# Mutating an antibody Fv against a secreted protein

The target, a secreted protein or one domain of it: MVRLRSALLALLTAAACVALPGSWASASPGDTATMCSSSLTPSGWVDVQWWNSWACGTTFNPNMKKIQQVSGMPIGSTVNACASTLPPAGWVQVNRFYSGACQYSAVPSHDPNTWTIKRVS

The starting Fv, numbered sequentially along each chain: VH: EVQLVESGGGLVQPGGSLRLSCAASGFTFGNPGMHWVRQAPGKGLEWVAYISGDGSSTSYADSVKGRFTISADTSKNTAYLQMNSLRAEDTAVYYCARFSFEPVRIGGRFHTELKAYWGQGTLVTVSS VL: DIQMTQSPSSLSASVGDRVTITCRASQSIRNQLAWYQQKPGKAPKLLIYSASTLASGVPSRFSGSRSGTDFTLTISSLQPEDFATYYCQQGYGSVYTFGQGTKVEIK

This is the structural model for those sequences.
């Protein structure tokens, strides 16, 4: 009785760590994900970092991006977003600067490539 | 379910041409791109070619440059390998492959992880 | 082109053994290296990417590491289903390159 209940509990805890299919719609505010730059950033997400990965092709150009879910963040929230995406409705650009995290262009530049965006509605 | 299916393999004479197809289902072809990888009988793996999902970027192994052309038809969700001026050393099983970052949930938390998809392979034999 | 030198070409091991396979790149490839498993008559299966990250569904007995241009695949406790050929692949620069493979045979 006790051994069987202990074994069953162990099986339940192991099952809780199993990876299950997800969807972009099930992400929570602030969640991050990785995708190849060839894919469009989903609605409600912004680009926050770029780099190069073999999984996205053989070019030396940045071809992978980190995206962040900003839909559903509280009013007043701020995020530093790469200029490769526009802020969603209800967000405004409040500061513009250069960041090495947002080097998504093939041509080297220190031009501003990052916005601080803020949710205002 | 994600599937890749190669077709178009067969016997061809040296100097001949053949077109391989890689039909994809369960995802849109444009994200991510597609690879061709071959394996000669009893030999190791050799990467052949890559095409980006939007078709804007291609790359080739030196052994096939100028003879092989990779292309894609996004409306048919299919990649192609046009093989011209075939040689005996091109004899191999040809695989198509795709690597995709896909959303998953682990312990109720959102994550992404890299998944790899391969076709079953199609045999190309270049012989008199 | 970047060459990948894989060693050993083959090895024999018993179930439960710790198995180590190495690849050396001819130049820096950062962490842009993957490990594959291939069984006879089957397509390759991705085990490790970015030098040390396990691919989806891969058992935790597989691990990858990097020291400069030297990369290692380790199987901590060999299982009967791990009898296969293993390949490394670099993806840095303009082309991909596979190592020549390591055949793992069960004693």
């Amino acid at each position: 009785m006790v051994r069987l209940r202990s074994a069953l509990l162990a099986l339940l805890t192991a099952a809780a760590c199993v990876a299950l299919p997800g969807s972009w719609a099930s992400a929570s505010p602030g969640d991050t994900a990785t995708m190849c730059s060839s894919s469009l950033t989903p609605s409600g997400w912004v680009d926050v970092q770029w780099w190069n990965s073999w999984a996205c092709g053989t070019t030396f150009n940045p071809n992978m991006k980190k995206i962040q879910q900003v839909s559903g963040m509280p009013i007043g929230s701020t995020v530093n977003a790469c200029a490769s995406t526009l802020p969603p409705a209800g967000w405004v650009q409040v500061n513009r600067f250069y960041s090495g995290a947002c080097q998504y262009s093939a041509v080297p530049s220190h031009d501003p490539n990052t916005w601080t965006i803020k949710r205002v509605s | 379910e994600v599937q890749l299916v190669e077709s178009g393999g067969g016997l061809v004479q040296p100097g001949g041409s053949l077109r391989l197809s890689c039909a994809a289902s369960g995802f849109t072809f444009g994200n991510p791109g597609m690879h061709w990888v071959r394996q000669a009988p009893g030999k190791g793996l050799e990467w052949v070619a890559y095409i980006s999902g939007d078709g804007s970027s291609t790359s080739y192994a030196d052994s096939v440059k100028g003879r092989f052309t990779i292309s894609a038809d996004t409306s048919k969700n299919t990649a192609y390998l046009q093989m011209n001026s075939l040689r005996a050393e091109d004899t191999a099983v040809y695989y198509c492959a795709r690597f995709s970052f896909e959303p998953v949930r682990i312990g109720g938390r959102f994550h992404t992880e890299l998944k790899a998809y391969w076709g079953q392979g199609t045999l190309v034999t270049v012989s008199s | 082109d970047i060459q990948m030198t894989q060693s050993p070409s083959s090895l024999s091991a018993s179930v439960g053994d710790r198995v180590t396979i190495t690849c050396r790149a001819s130049q820096s490839i950062r962490n842009q290296l993957a490990w594959y498993q291939q069984k006879p008559g089957k397509a390759p299966k991705l085990l490790i990417y970015s030098a040390s990250t396990l691919a989806s569904g891969v058992p935790s007995r597989f691990s990858g590491s990097r020291s400069g241009t030297d990369f290692t695949l380790t199987i901590s406790s060999l299982q009967p289903e791990d009898f296969a050929t293993y390949y490394c692949q670099q993806g840095y620069g303009s082309v991909y390159t596979f190592g020549q493979g390591t055949k793992v045979e069960i004693k």

All structures and binding effects described here were predicted, not measured.

## Round 1

Heavy-chain P103F/A116E with light-chain G93S ranked far lower than the starting design, which remained the reference. Heavy-chain Pro103, in CDR-H3, had rested against target Gly22, Ser23 and Trp24 and shared a backbone hydrogen bond with Gly22. The other two residues had made little or no contact. The variant could not be placed reliably on the target, and losing the proline was a plausible but unproven cause.

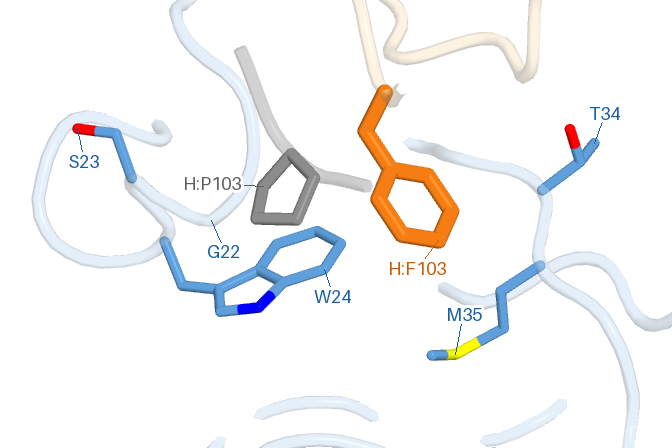
Heavy-chain P103F near target Gly22, Ser23 and Trp24, with the old side chain gray, the new one orange and target residues blue. Only one of the repeated predictions is pictured each time, with dashes for its possible hydrogen bonds; the description keeps to bonds found in a majority of the models.

## Round 2

Light-chain Y49W improved predicted binding and became the reference. At this framework position, tyrosine had contacted only target Trp54. Tryptophan kept that contact and also reached target Ala55 and Met64, so its larger ring probably covered more of this nonpolar patch.

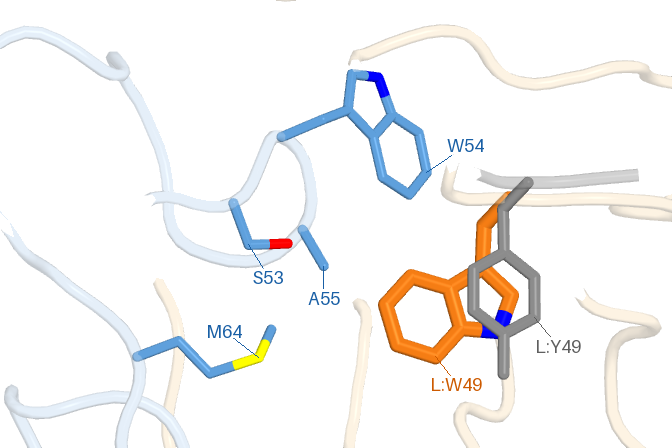
Light-chain Y49W beside target Trp54, Ala55 and Met64.

## Round 3

Heavy-chain P103I alone caused a large predicted loss. The proline's fit against target Gly22 to Trp24 gave way to an uncertain binding mode. Since isoleucine is also nonpolar, hydrophobicity seemed insufficient here. The proline ring restricts the backbone and may have held CDR-H3 in a shape that suited the target.

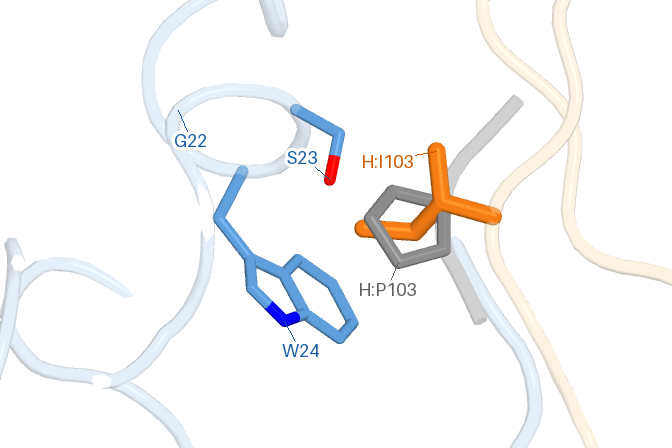
Heavy-chain P103I beside target Gly22, Ser23 and Trp24.

## Round 4

With light-chain S94M, predicted binding was essentially unchanged, and the reference stood. Serine had only grazed target Thr58, whereas methionine hydrogen-bonded to it through the backbone and lay against target Phe60. Heavy-chain Gly107 also gained a backbone hydrogen bond with target Ala16. These extra contacts brought no clear advantage.

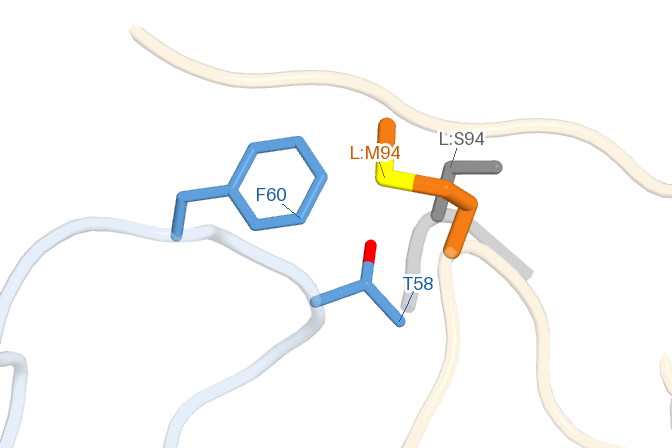
Light-chain S94M with target Thr58 and Phe60.

## Round 5

Heavy-chain N31L/F101S was predicted to weaken binding greatly. Heavy-chain Asn31 had made backbone hydrogen bonds to target Ser38 and Ser39, while heavy-chain Phe101 had covered target Thr34, Met35, Cys36, Ala55 and Met64. No dependable complex emerged. A small, polar serine would probably leave that largely nonpolar surface uncovered, although the two mutations were not tested separately.

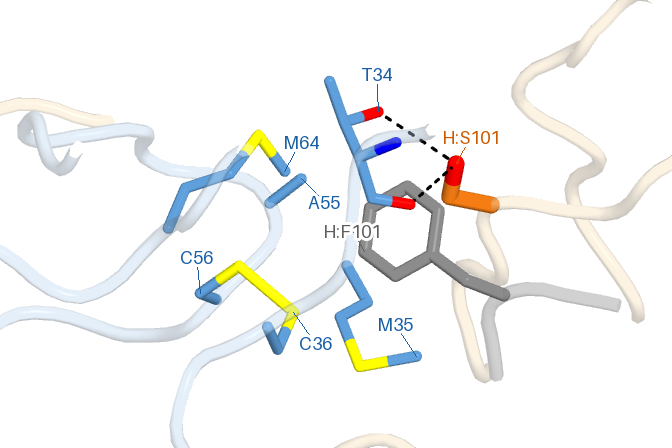
Heavy-chain F101S among target Thr34, Met35, Cys36, Ala55 and Met64.

## Round 6

Heavy-chain F101L with light-chain R30S/S94M ranked higher, and all three mutations entered the reference. Heavy-chain Leu101 retained contact with target Thr34, Met35 and Met64 but gave up Cys36 and Ala55, so an aromatic ring appeared unnecessary. Light-chain Met94 lay against target Thr59 and Phe60, while light-chain position 30 made no persistent contact before or after.

Elsewhere, heavy-chain Tyr50 and Ser59 gained packing against target Thr58, and heavy-chain Thr112 shifted from target Ala33 to Thr34. Heavy-chain Phe29 lost its packing with target Trp24, as did light-chain Gln32 with target Trp54. S94M alone had been neutral, and the gain could not be assigned to any one mutation.

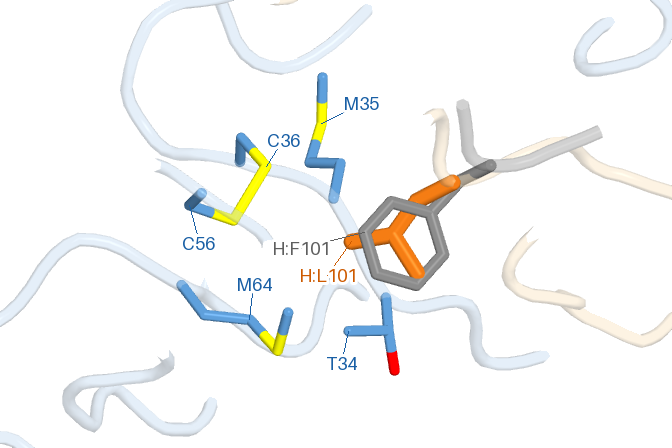
Heavy-chain F101L near target Thr34, Met35 and Met64, with the old binder laid onto the new pose.

## Round 7

Predicted binding was sharply reduced by heavy-chain F29Y/P103I. In the reference, heavy-chain Phe29 had brushed target Gly22 and heavy-chain Pro103 had leaned on target Trp24. The variant's placement was unresolved. Because P103I had already been damaging alone, this result said little about F29Y.

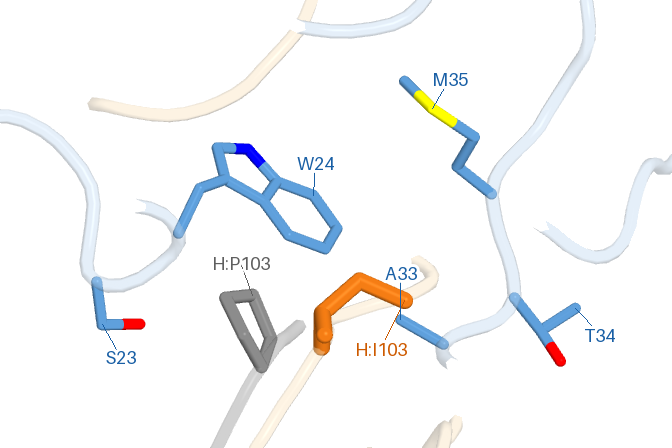
Heavy-chain P103I near target Ser23 and Trp24, with the variant overlaid on the earlier pose.

## Round 8

Heavy-chain F29V/S59G/L114V ranked far below the reference. Heavy-chain Ser59 had hydrogen-bonded to target Thr58, heavy-chain Leu114 had touched target Trp54 and Ala55, and heavy-chain Phe29 had been peripheral. Glycine removes the serine hydroxyl, and valine has less reach than leucine. Either might have mattered, but there was no trustworthy model of the new contacts.

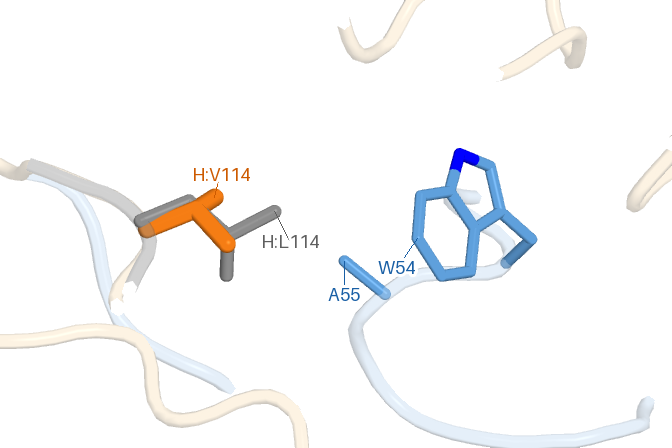
Heavy-chain L114V near target Trp54 and Ala55, with the variant overlaid on the earlier pose.

## Round 9

Light-chain Y92F/Y96D gave a large predicted loss. Light-chain Tyr92 had contacted target Phe60. Light-chain Tyr96 had packed against target Trp54 and Thr58 and hydrogen-bonded to the target backbone at Trp54 and Gly57. The variant had no well-defined bound arrangement. Y92F preserved a ring, so the likelier cause was Y96D, which put a short, charged group where an aromatic surface had been.

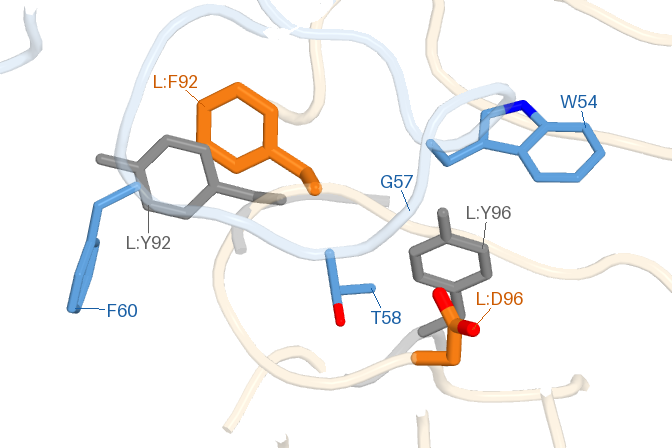
Light-chain Y92F/Y96D with target Trp54, Gly57, Thr58 and Phe60.

## Round 10

Heavy-chain Y50F/S57A/P103S greatly reduced predicted binding. Heavy-chain Tyr50 had lain over target Gly57 and Thr58, with heavy-chain Ser57 just skimming Thr58. The new contacts could not be established. Serine, like isoleucine and phenylalanine, lacks the backbone constraint of the proline that had met target Trp24, although the accompanying mutations may also have contributed.

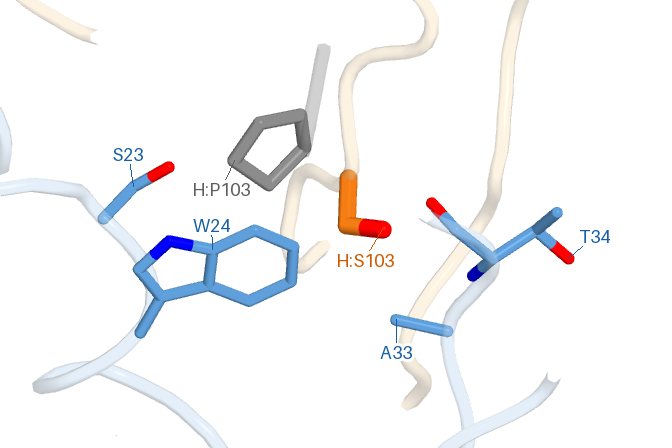
Heavy-chain P103S near target Ser23 and Trp24, with the variant overlaid on the earlier pose.

## Round 11

Heavy-chain E113D with light-chain W49Y/M94S ranked much lower. The light-chain reversions removed the tryptophan spanning target Trp54, Ala55 and Met64 and the methionine against target Thr59 and Phe60. Heavy-chain Glu113 had made no lasting contact. Lost packing probably contributed, but did not fully explain why no reliable complex was found, since the starting design had carried both restored residues.

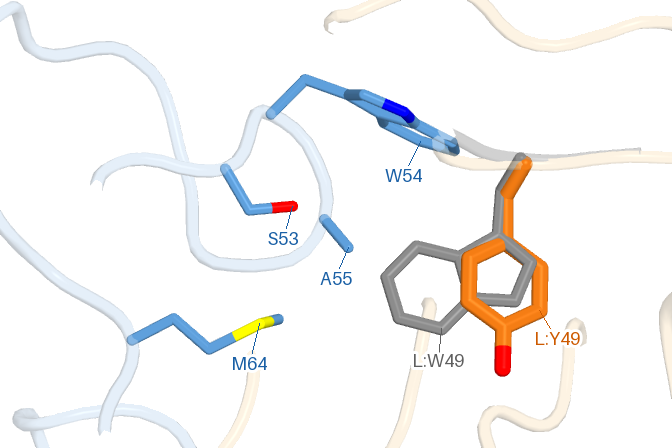
Light-chain W49Y near target Trp54, Ala55 and Met64, with the variant overlaid on the earlier pose.

## Round 12

Heavy-chain L101I with light-chain L33I/G91R was predicted to weaken binding severely. Heavy-chain Leu101 had fitted against target Thr34, Met35 and Met64, and both light-chain residues had sat at the edge of target Trp54. How the variant would sit was unclear. Isoleucine branches nearer the backbone and may have fitted poorly, or arginine may have crowded the space left by glycine.

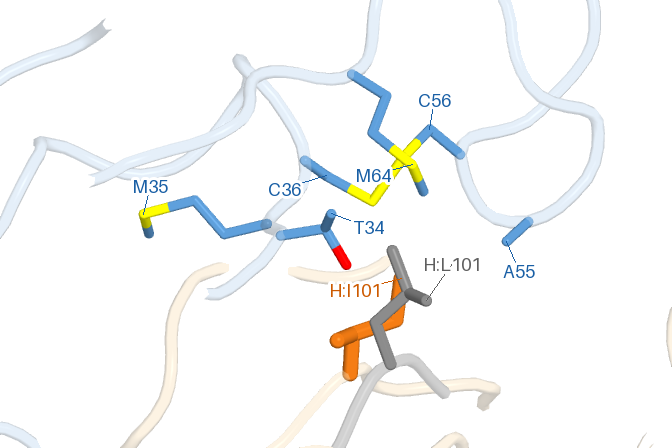
Heavy-chain L101I among target Thr34, Met35 and Met64.

## Round 13

Heavy-chain F29Y with light-chain Y96W produced a predicted gain and became the reference. Heavy-chain Tyr29 turned a glancing contact with target Gly22 into a hydrogen bond to its backbone. Light-chain Trp96 stayed against target Trp54, but lacked the tyrosine's hydrogen bonds and its contact with target Thr58. Light-chain Gln32 gained a hydrogen bond to target Asn52, while heavy-chain Ser59 lost packing against target Thr58. The added hydroxyl, the broader ring or both could have supplied the benefit.

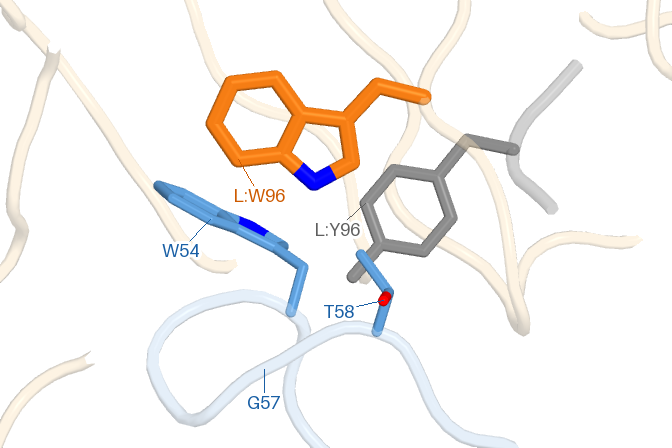
Light-chain Y96W beside target Trp54, Gly57 and Thr58.

## Round 14

Heavy-chain F99Y/L101R ranked far lower. Heavy-chain Phe99 had contacted target Trp54, and heavy-chain Leu101 had met target Thr34, Met35 and Met64. The prediction did not settle on a bound structure. Both mutations brought polar groups to largely nonpolar contacts, where burying a hydroxyl or a charge was probably costly.

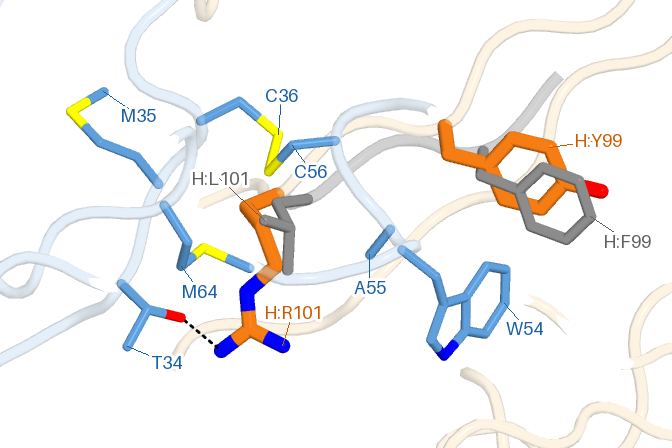
Heavy-chain F99Y/L101R with target Thr34, Met35, Trp54 and Met64.

## Round 15

For heavy-chain Y29Q/Y50Q/V104L, predicted binding was greatly reduced. Heavy-chain Gln29 lost the hydrogen bond to target Gly22, and heavy-chain Gln50 kept target Thr58 but lost Gly57. Heavy-chain Leu104 lacked valine's faint contact with target Leu20 to Gly22.

The changes extended along CDR-H3. Heavy-chain Pro103 and Arg105 lost their backbone hydrogen bonds with target Gly22 and Leu20, respectively, and heavy-chain Ile106 left target Ala19. This suggested a loosening of the loop, without revealing which mutation caused it.

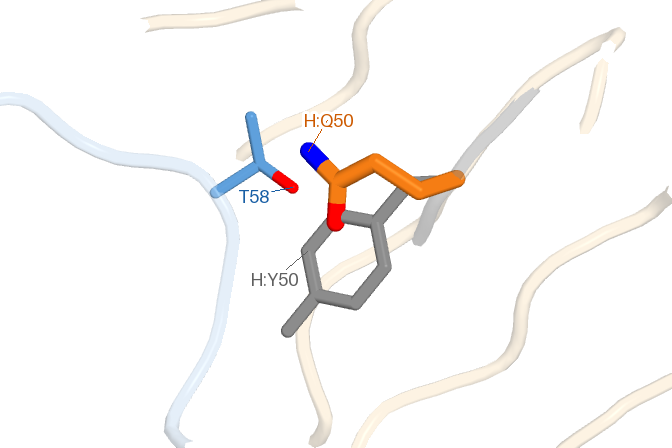
Heavy-chain Y50Q near target Thr58, with the old binder laid onto the new pose.

## Round 16

Heavy-chain F99L/T112L led to a large predicted loss. Heavy-chain Phe99 had rested on target Trp54, while heavy-chain Thr112 had touched target Thr34 and hydrogen-bonded to its backbone. The variant's interface was too uncertain to interpret. Leucine offers neither an aromatic ring nor a hydroxyl, so either replacement could have been responsible.

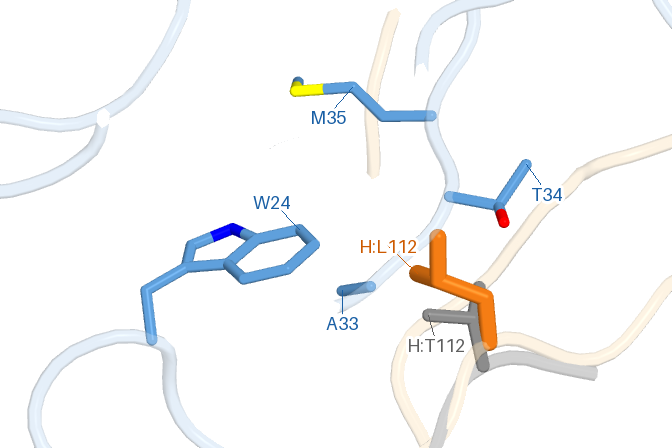
Heavy-chain T112L near target Ala33 and Thr34, with the variant overlaid on the earlier pose.

## What the predictions favored

The best design came from round 13 and ranked far higher than the start. It carried heavy-chain F29Y/F101L and light-chain R30S/Y49W/S94M/Y96W, and its interface was modelled with confidence.

Its sequence: VH: EVQLVESGGGLVQPGGSLRLSCAASGFTYGNPGMHWVRQAPGKGLEWVAYISGDGSSTSYADSVKGRFTISADTSKNTAYLQMNSLRAEDTAVYYCARFSLEPVRIGGRFHTELKAYWGQGTLVTVSS VL: DIQMTQSPSSLSASVGDRVTITCRASQSISNQLAWYQQKPGKAPKLLIWSASTLASGVPSRFSGSRSGTDFTLTISSLQPEDFATYYCQQGYGMVWTFGQGTKVEIK

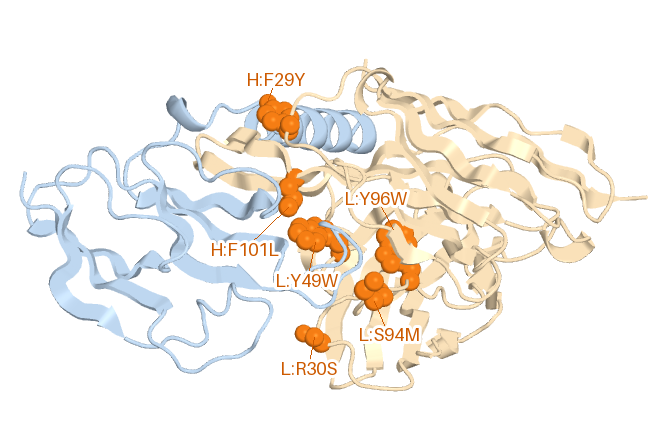
The final complex, with the target pale blue, the binder pale orange and side chains that differ from the start as orange spheres.

The predictions favored aromatic and nonpolar side chains around target Trp54, notably heavy-chain Phe99 and Leu114 and light-chain Trp49 and Trp96. Only light-chain Y49W was shown to give a predicted gain by itself. The neighboring patch at target Met35 and Met64 accepted leucine or phenylalanine at heavy-chain position 101, and target Phe60 was met by light-chain Tyr92 and Met94.

Along target Leu20 to Trp24, the preferred arrangement kept heavy-chain Pro103 and the backbone hydrogen bonds of CDR-H3. Hydroxyl-bearing heavy-chain Tyr29, Ser59 and Thr112 supplied hydrogen bonds to target Gly22, Thr58 and Thr34, respectively.

The clearest change to avoid was replacing heavy-chain Pro103. With less certainty, because the mutations came in groups, the predictions also disfavored polar, charged or beta-branched residues at heavy-chain position 101, and smaller or charged side chains around target Trp54.